# Antibody variants against Thermoplasma acidophilum DNA topoisomerase 1

The target is a portion of DNA topoisomerase 1 (topA) from Thermoplasma acidophilum, an enzyme that relaxes supercoiled DNA. The site combines an arginine-bearing helix with neighboring strands and loops, and the binder is an antibody Fv.

Target sequence: FRIIIAEKADAGRRIAYFLSGGQVKSHRAKGTSYLEFEYNGSKTYLIPLSGHIVEADFESGYSDWNKIDLSDLIDARIVKNIKNKVAYQTLQAFRGKVEEIVIATDYDREGELIGVEALDIIKEGKEEIRRAKFSAL

Starting Fv: VH: EVQLVQSGAEVKKPGATVKISCKVSGYTFSEYYIHWVQQAPGKGLEWMGHVDPYSGDTRYNQKFKDKATITADKSTDTAYMELSSLRSEDTAVYFCAREPWLRGYFDSWGQGTLVTVSS VL: DIQMTQSPSSVSASVGDRVTITCKASEDIYNYVAWYQQKPGKAPKLLIYAASSLQSGVPSRFSGSGSGTDFTLTISSLQPEDFATYYCQQSYAFTFGGGTKVEIK

Backbone model:
């Protein structure tokens, strides 16, 4: 199945409704929060992050933000302190179960950093990674 | 039984501040957004903003962005809305309401709080 | 921003009449509409969500229909307790329609 990472709950809801045509299930219980829907014949989960997931110093190497490439980003991890426990737990619950990860955070420096934080938590190295822009939804 | 119980009516002078409370019971506070809705005398409903009680994140109707401050206290299962720099136009009933997270409808409402601003 | 145009602003009807209230969105909002009933001096009460889903405990004489931009609330056989004001709401930005006052003759 597919995971979409959104930077905010409202933006995530907009994306989910747009892609599904209104057939969205919302899940918030027991320390997890995500949206569930079908898109292009694939079960899709959208995880809204609501800001940074961890407090950390990020390594340099984020210079090619227009397209996030596979393994180079995951190798840039450093020790992290959890700031957003629900986002962290939700991403952890999907770790290792994902075929495709779509980073749909804002196209600015903060959005790119938040996207890398999510990849560090969810990616195992087999996933197809895409960067998407959903402007003006 | 789900309940949203609001604080009582307030009478204020122009320029004052009021803080309305919305205490919830009968459900898990962090699983629902809390919204605030204004209804001026003889008028319709107008959405003011909301808070996610889990994260503290807020969103405001642009009309009320500089008027209202919405907060949530997880330790007391209570949401608050503070209205500043009150004017006579702010005289209204104010409702809190809950939304199942991101489902887009308000399935339970508080009883309303009348705020009267008069000189 | 999405505008919600509700009509009529008021309707006068007899017990047993079929009452239809419409709400139009300025852009496609899929099925992301709710309907509320408000009696004088009371909080609004949810009737319909997702355009057509009946809230638990709401009488079956209430129904909702529509998708995209045009939405309808129908009361199939008006009862004396249905005297109220009805509001649509688009669920994306929570904009309410202007309301429809239903008066019983």
């Amino acid at each position: 199945f597919r995971i979409i990472i959104a930077e905010k709950a409202d933006a995530g809801r907009r994306i989910a409704y747009f892609l599904s045509g209104g057939q969205v299930k919302s899940h918030r219980a027991k320390g997890t929060s995500y949206l569930e829907f079908e898109y292009n014949g694939s079960k899709t989960y959208l995880i809204p992050l609501s800001g940074h997931i961890v407090e950390a110093d990020f390594e340099s190497g984020y210079s090619d933000w227009n397209k996030i490439d596979l393994s180079d980003l995951i190798d840039a991890r450093i020790v992290k302190n959890i700031k957003n426990k629900v986002a962290y737990q939700t991403l952890q619950a999907f770790r290792g179960k994902v075929e495709e990860i779509v980073i749909a955070t804002d196209y600015d420096r903060e959005g790119e950093l938040i996207g890398v934080e999510a990849l560090d938590i969810i990616k195992e190295g087999k996933e197809e990674i895409r960067r998407a822009k959903f402007s003006a939804l | 039984e789900v309940q949203l119980v609001q604080s009582g009516a307030e009478v204020k002078k122009p320029g004052a501040t009021v803080k309305i409370s919305c205490k919830v019971s009968g459900y898990t506070f962090s699983e629902y957004y809390i919204h605030w809705v204004q209804q001026a005398p003889g008028k319709g409903l107008e959405w003011m903003g909301h808070v996610d009680p889990y994260s503290g994140d807020t969103r405001y109707n642009q009309k009320f962005k500089d008027k209202a401050t919405i907060t949530a206290d997880k330790s007391t299962d209570t949401a608050y809305m503070e209205l500043s720099s009150l004017r006579s136009e702010d005289t209204a009933v104010y409702f809190c309401a809950r939304e199942p997270w991101l489902r887009g409808y308000f399935d339970s409402w508080g009883q309303g709080t009348l705020v009267t601003v008069s000189s | 921003d999405i505008q919600m145009t509700q009509s009529p602003s008021s309707v006068s009807a007899s017990v047993g009449d079929r009452v239809t209230i419409t709400c139009k969105a300025s852009e496609d909002i899929y099925n992301y509409v709710a309907w509320y009933q408000q009696k004088p001096g009371k909080a609004p009460k949810l009737l319909i969500y997702a355009a057509s889903s009946l809230q638990s405990g709401v009488p079956s004489r209430f129904s909702g229909s529509g998708s995209g931009t045009d939405f309808t609330l129908t009361i199939s056989s008006l009862q004396p307790e249905d005297f109220a004001t009805y509001y649509c709401q688009q669920s994306y930005a929570f904009t309410f329609g202007g309301g429809t006052k239903v008066e019983i003759k």

Residues are numbered sequentially along each chain. All structures and binding effects are computed rather than measured, and may be mistaken. Each design is built on the template, the best design so far, and compared with it.

## CDR-H2, CDR-H3 and the light-chain aromatics

The first design pairs heavy-chain D57N with light-chain F94W, at residues that only graze target S50 and R13, respectively. Against the template, this variant loses heavily on predicted affinity. No reliable binding pose emerges, so the lost charge and the larger ring cannot be told apart as causes.

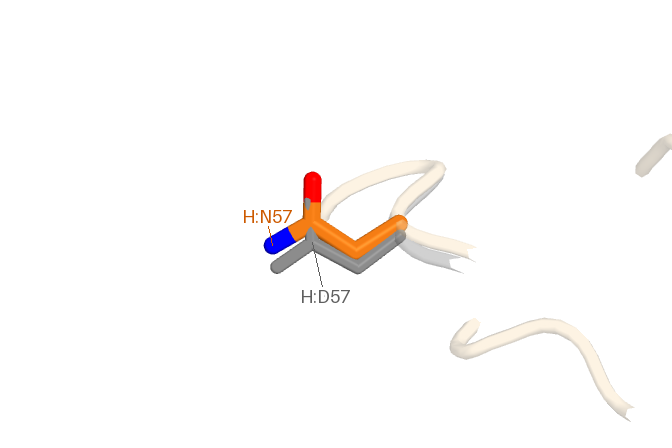
Heavy-chain D57N, with the old binder overlaid on the new pose, the old side chain gray and the new one orange; target residues, blue elsewhere, are too distant to draw. These views use one predicted model apiece and draw its polar contacts as dashes; only those that persist from model to model count as bonds in the text.

The next design combines light-chain F94W with heavy-chain R103S, replacing an arginine that hydrogen-bonds to target S26. Predicted affinity is greatly diminished versus the template, and the binder's placement is uncertain. Serine may be too short to reach S26, although F94W could also be responsible.

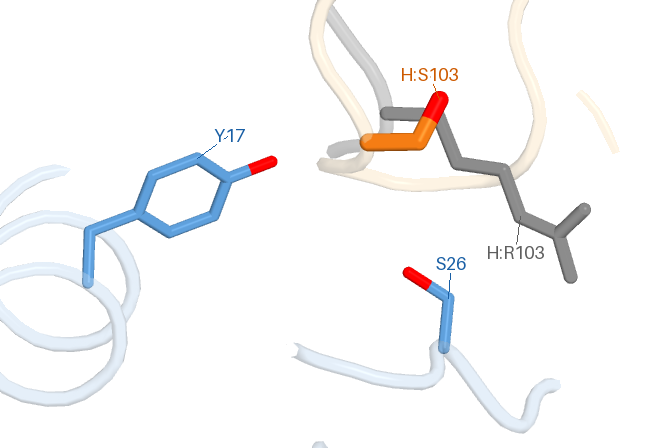
Heavy-chain R103S with target Y17 and S26.

Heavy-chain R103G removes the same arginine, while light-chain Y32V replaces a tyrosine that hydrogen-bonds to target R13 and lies against R13 and Y17. The mutations severely compromise predicted affinity. No dependable complex results, possibly because strand and helix contacts are stripped together.

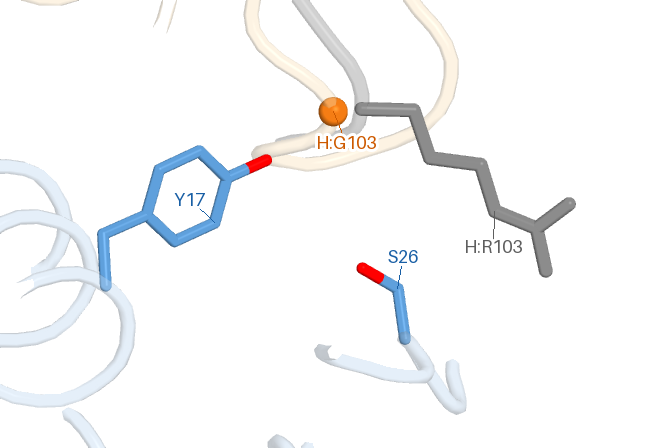
Heavy-chain R103G with target Y17 and S26.

Heavy-chain D57E and light-chain F94Y alter the marginal contacts with target S50 and R13. The pair is a slight gain for predicted binding and enters the template. Heavy-chain E57 still only brushes S50, whereas light-chain Y94 hydrogen-bonds to R13. The added hydroxyl on a ring of unchanged size is a plausible cause, though neither mutation is tested alone.

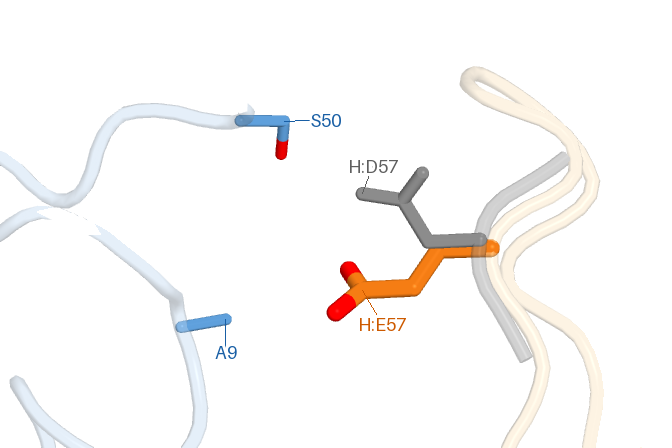
Heavy-chain D57E with target A9 and S50.

## CDR-L3 and the heavy-chain loops

Heavy-chain E57D restores aspartate near target S50, and light-chain Y92E replaces a residue that rests on target R14 and hydrogen-bonds to R13 through its backbone. Against the template, the variant loses by a wide margin on computed affinity, with no trustworthy pose. Since the starting Fv accommodates heavy-chain D57, the missing aromatic ring is the likelier cause.

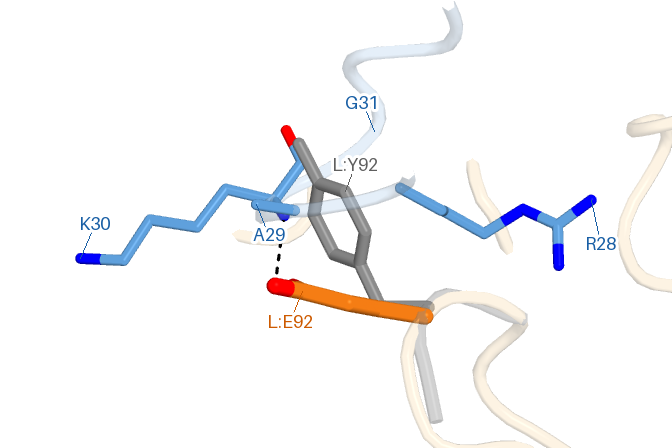
Light-chain Y92E, with the old binder overlaid on the new pose, and target R28, A29, K30 and G31.

Heavy-chain S30N changes a residue whose backbone hydrogen-bonds to target R28, and light-chain S91D changes one in light contact with target R13. Modelled affinity is sharply diminished versus the template. The pose is unresolved; a carboxylate may fit poorly at the base of CDR-L3, but either mutation could be at fault.

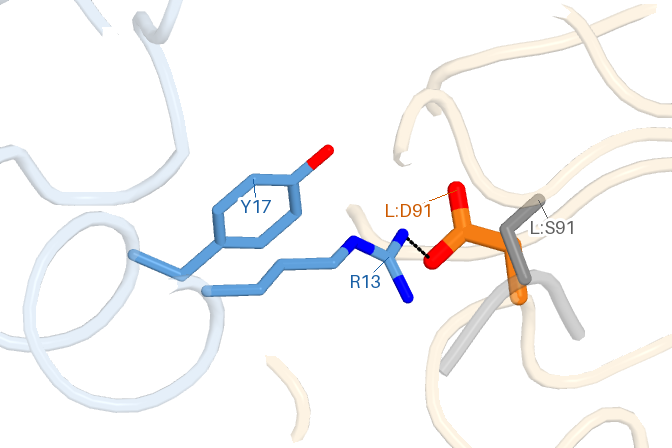
Light-chain S91D with target R13 and Y17.

Heavy-chain L102D and G104Q replace a leucine nestled against target A9, R13 and L35 and a glycine that skims R13. The mutations compromise predicted affinity. The binder shifts, with D102 hydrogen-bonding to target S26 and, through its backbone, Y17, while Q104 makes only glancing contacts. Heavy-chain W101 loses target S33, Y34 and P48, suggesting that the new polar contacts do not repay the lost packing.

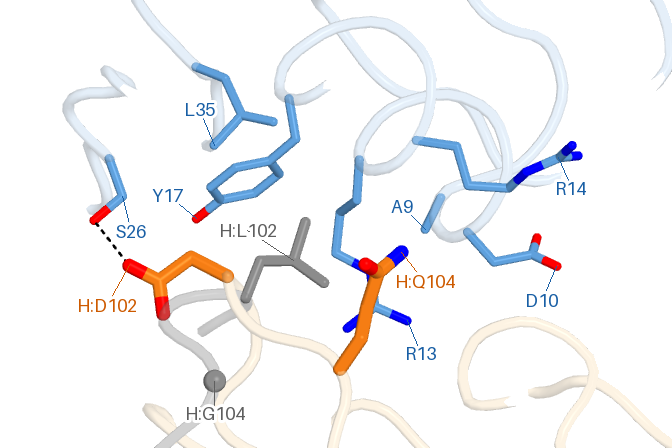
Heavy-chain L102D and G104Q with target A9, D10, R13, R14, Y17, S26 and L35.

Heavy-chain S30T, at the backbone contact with target R28, accompanies light-chain A93D, where alanine has no stable target partner. The pair is a gain for predicted binding and is carried forward. Heavy-chain T30 keeps the backbone bond, light-chain D93 forms a salt bridge with target R14, and light-chain N31 gains a hydrogen bond to the target G22 backbone. Adding a complementary charge without sacrificing a contact may explain the result, though threonine could contribute.

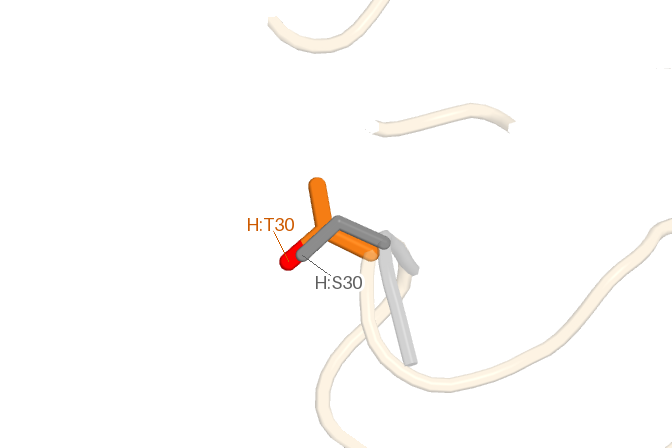
Heavy-chain S30T, with no target residue near enough to draw.

## Aromatic contacts with the helix and strands

Light-chain Y94D removes the tyrosine that hydrogen-bonds to target R13. Against the template, this variant loses badly on predicted affinity and has no well-defined pose. Phenylalanine and tyrosine both support a modelled complex here, whereas neither tryptophan design does, so a ring of suitable size appears to matter more than negative charge.

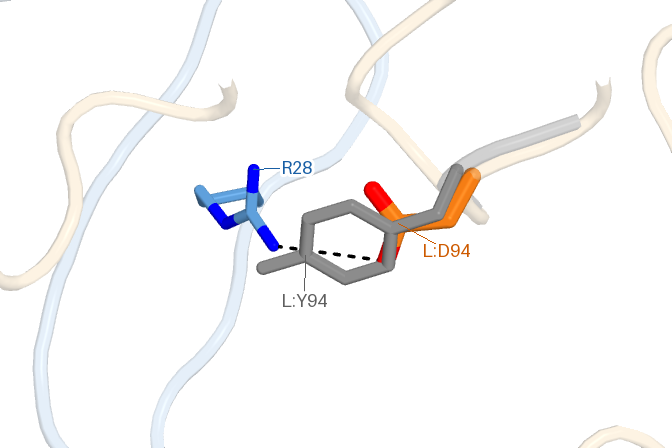
Light-chain Y94D, with the old binder overlaid on the new pose, and target R28.

Heavy-chain T30S restores serine at the backbone contact with target R28, and heavy-chain W101M replaces an indole spanning target S26, H27, R28, S33, Y34 and P48. Expected affinity is far lower than the template's, and the binder cannot be placed reliably. Serine is tolerated in earlier templates, which suggests that flexible methionine is a poor substitute for the broad, flat ring.

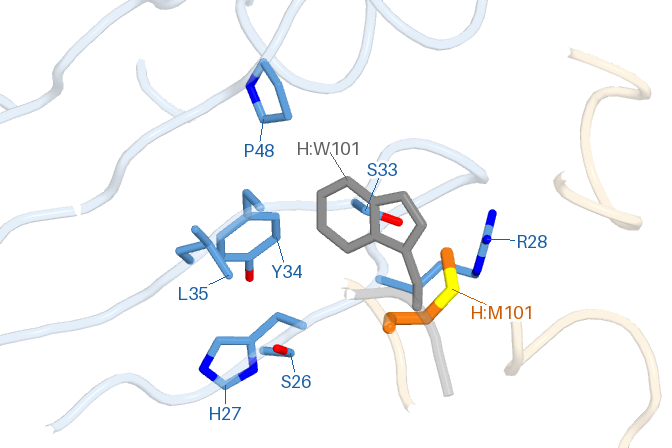
Heavy-chain W101M with target S26, H27, R28, S33, Y34, L35 and P48.

Light-chain Y30K replaces a ring lying against target Y17, F18 and G21. The mutation compromises modelled affinity. Lysine keeps F18 and G21 but loses Y17. Elsewhere, heavy-chain E99 loses its salt bridge to target R13, and heavy-chain R59 approaches the like-charged target R14. Reduced packing and added positive charge near a basic helix may both count against it.

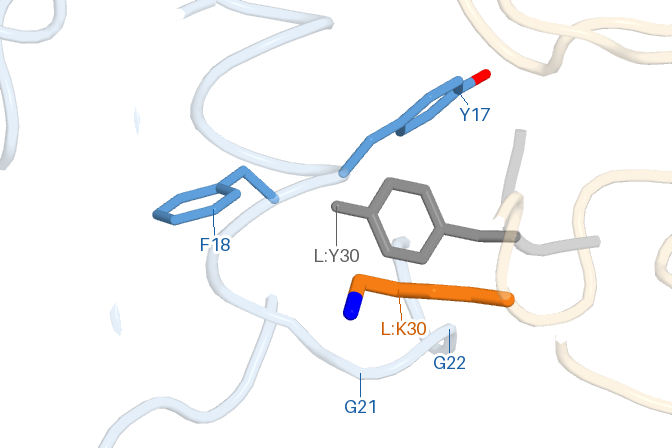
Light-chain Y30K with target Y17, F18, G21 and G22.

## The surface around target R28

Heavy-chain E31D shortens an acidic side chain that rests against target R28 and A29. E31D is a gain for predicted binding and joins the template. D31 hydrogen-bonds to the target K30 backbone, and heavy-chain Y54 settles against target K30 and G31. A closer fit to this loop apparently outweighs the loss of the heavy-chain E99 salt bridge to target R13 and the heavy-chain W101 contact with target H27.

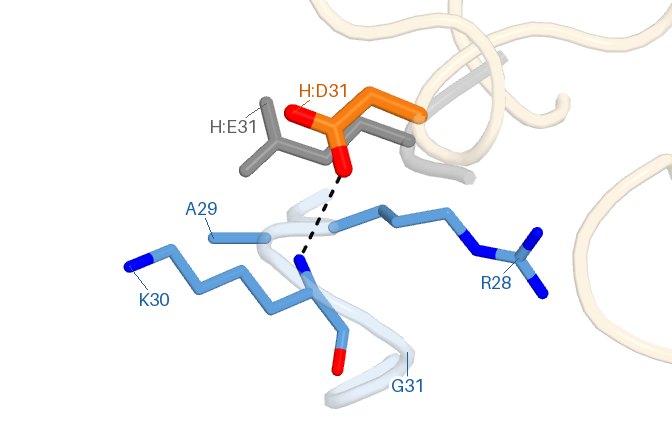
Heavy-chain E31D with target R28, A29, K30 and G31.

Heavy-chain D52W replaces the aspartate that forms a salt bridge with target R28. Against the template, the variant loses heavily on computed affinity. No credible pose remains, probably because tryptophan both removes the charge pairing and adds considerable bulk.

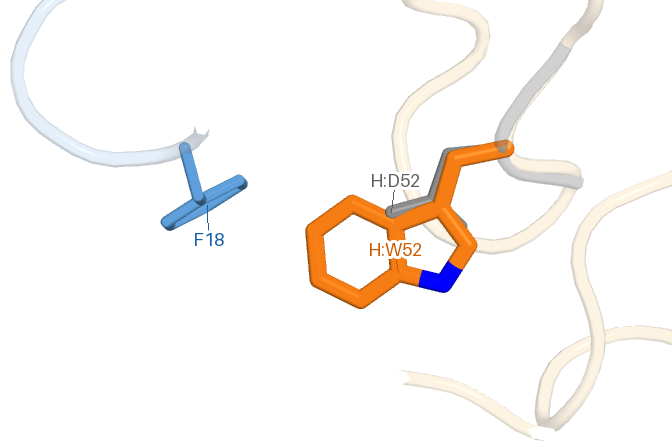
Heavy-chain D52W, with the old binder overlaid on the new pose, and target F18.

Heavy-chain W101L replaces the indole on the target strands, and light-chain Y32I replaces the tyrosine against target R13 and Y17. Predicted affinity is greatly diminished versus the template. In a shifted pose, heavy-chain L101 keeps its backbone bond to target S26 but packs against only R28 and S33. Light-chain I32 still touches the helix but loses the hydrogen bond to R13. Aliphatic side chains seem unable to supply the same surface and polarity, although the share of each mutation is unknown.

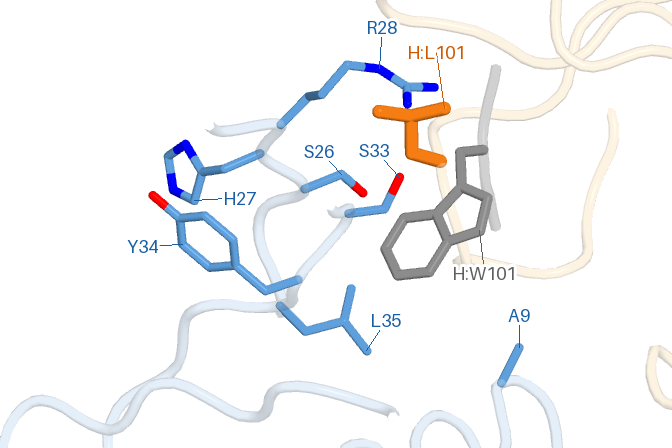
Heavy-chain W101L with target A9, S26, H27, R28, S33, Y34 and L35.

## The whole interface

The best design carries heavy-chain S30T, E31D and D57E with light-chain A93D and F94Y. Its predicted binding is far better than that of the starting Fv, and its interface is modelled with moderate confidence.

Final Fv: VH: EVQLVQSGAEVKKPGATVKISCKVSGYTFTDYYIHWVQQAPGKGLEWMGHVDPYSGETRYNQKFKDKATITADKSTDTAYMELSSLRSEDTAVYFCAREPWLRGYFDSWGQGTLVTVSS VL: DIQMTQSPSSVSASVGDRVTITCKASEDIYNYVAWYQQKPGKAPKLLIYAASSLQSGVPSRFSGSGSGTDFTLTISSLQPEDFATYYCQQSYDYTFGGGTKVEIK

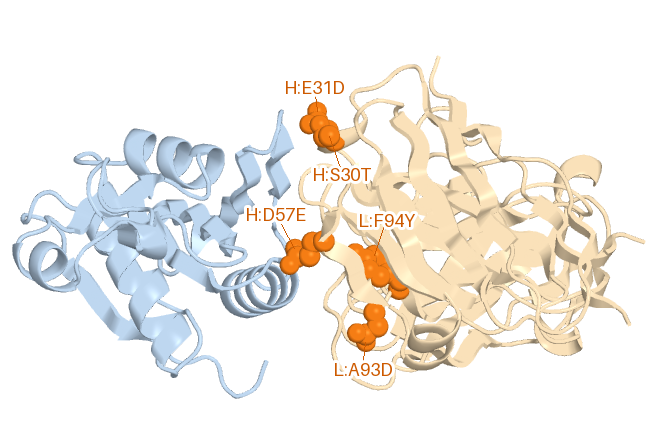
The final complex, with the target pale blue, the binder pale orange and side chains that differ from the start as orange spheres.

On the target strands, the predictions favor tryptophan at heavy-chain 101, followed by a hydrophobic L102 against target A9 and R13 and a long, polar R103 reaching target S26, although these positions change only in paired mutations. Single mutations support short acids at heavy-chain 52, paired with target R28, and heavy-chain 31, bonded to the target K30 backbone.

Along the target helix, the predictions favor tyrosines at light-chain 30, 32, 92 and 94, which together cover R13, R14 and Y17 and hydrogen-bond to R13. Light-chain D93 is favored alongside heavy-chain T30, though in the final model the salt bridge to target R14 comes from light-chain E27.

The changes to avoid, on these predictions, are replacing contacting aromatics with charged or aliphatic residues and placing tryptophan at heavy-chain 52 or, probably, light-chain 94. Although the site is basic, added acids fare poorly in designs where they displace a packed side chain or sit directly beside target R13.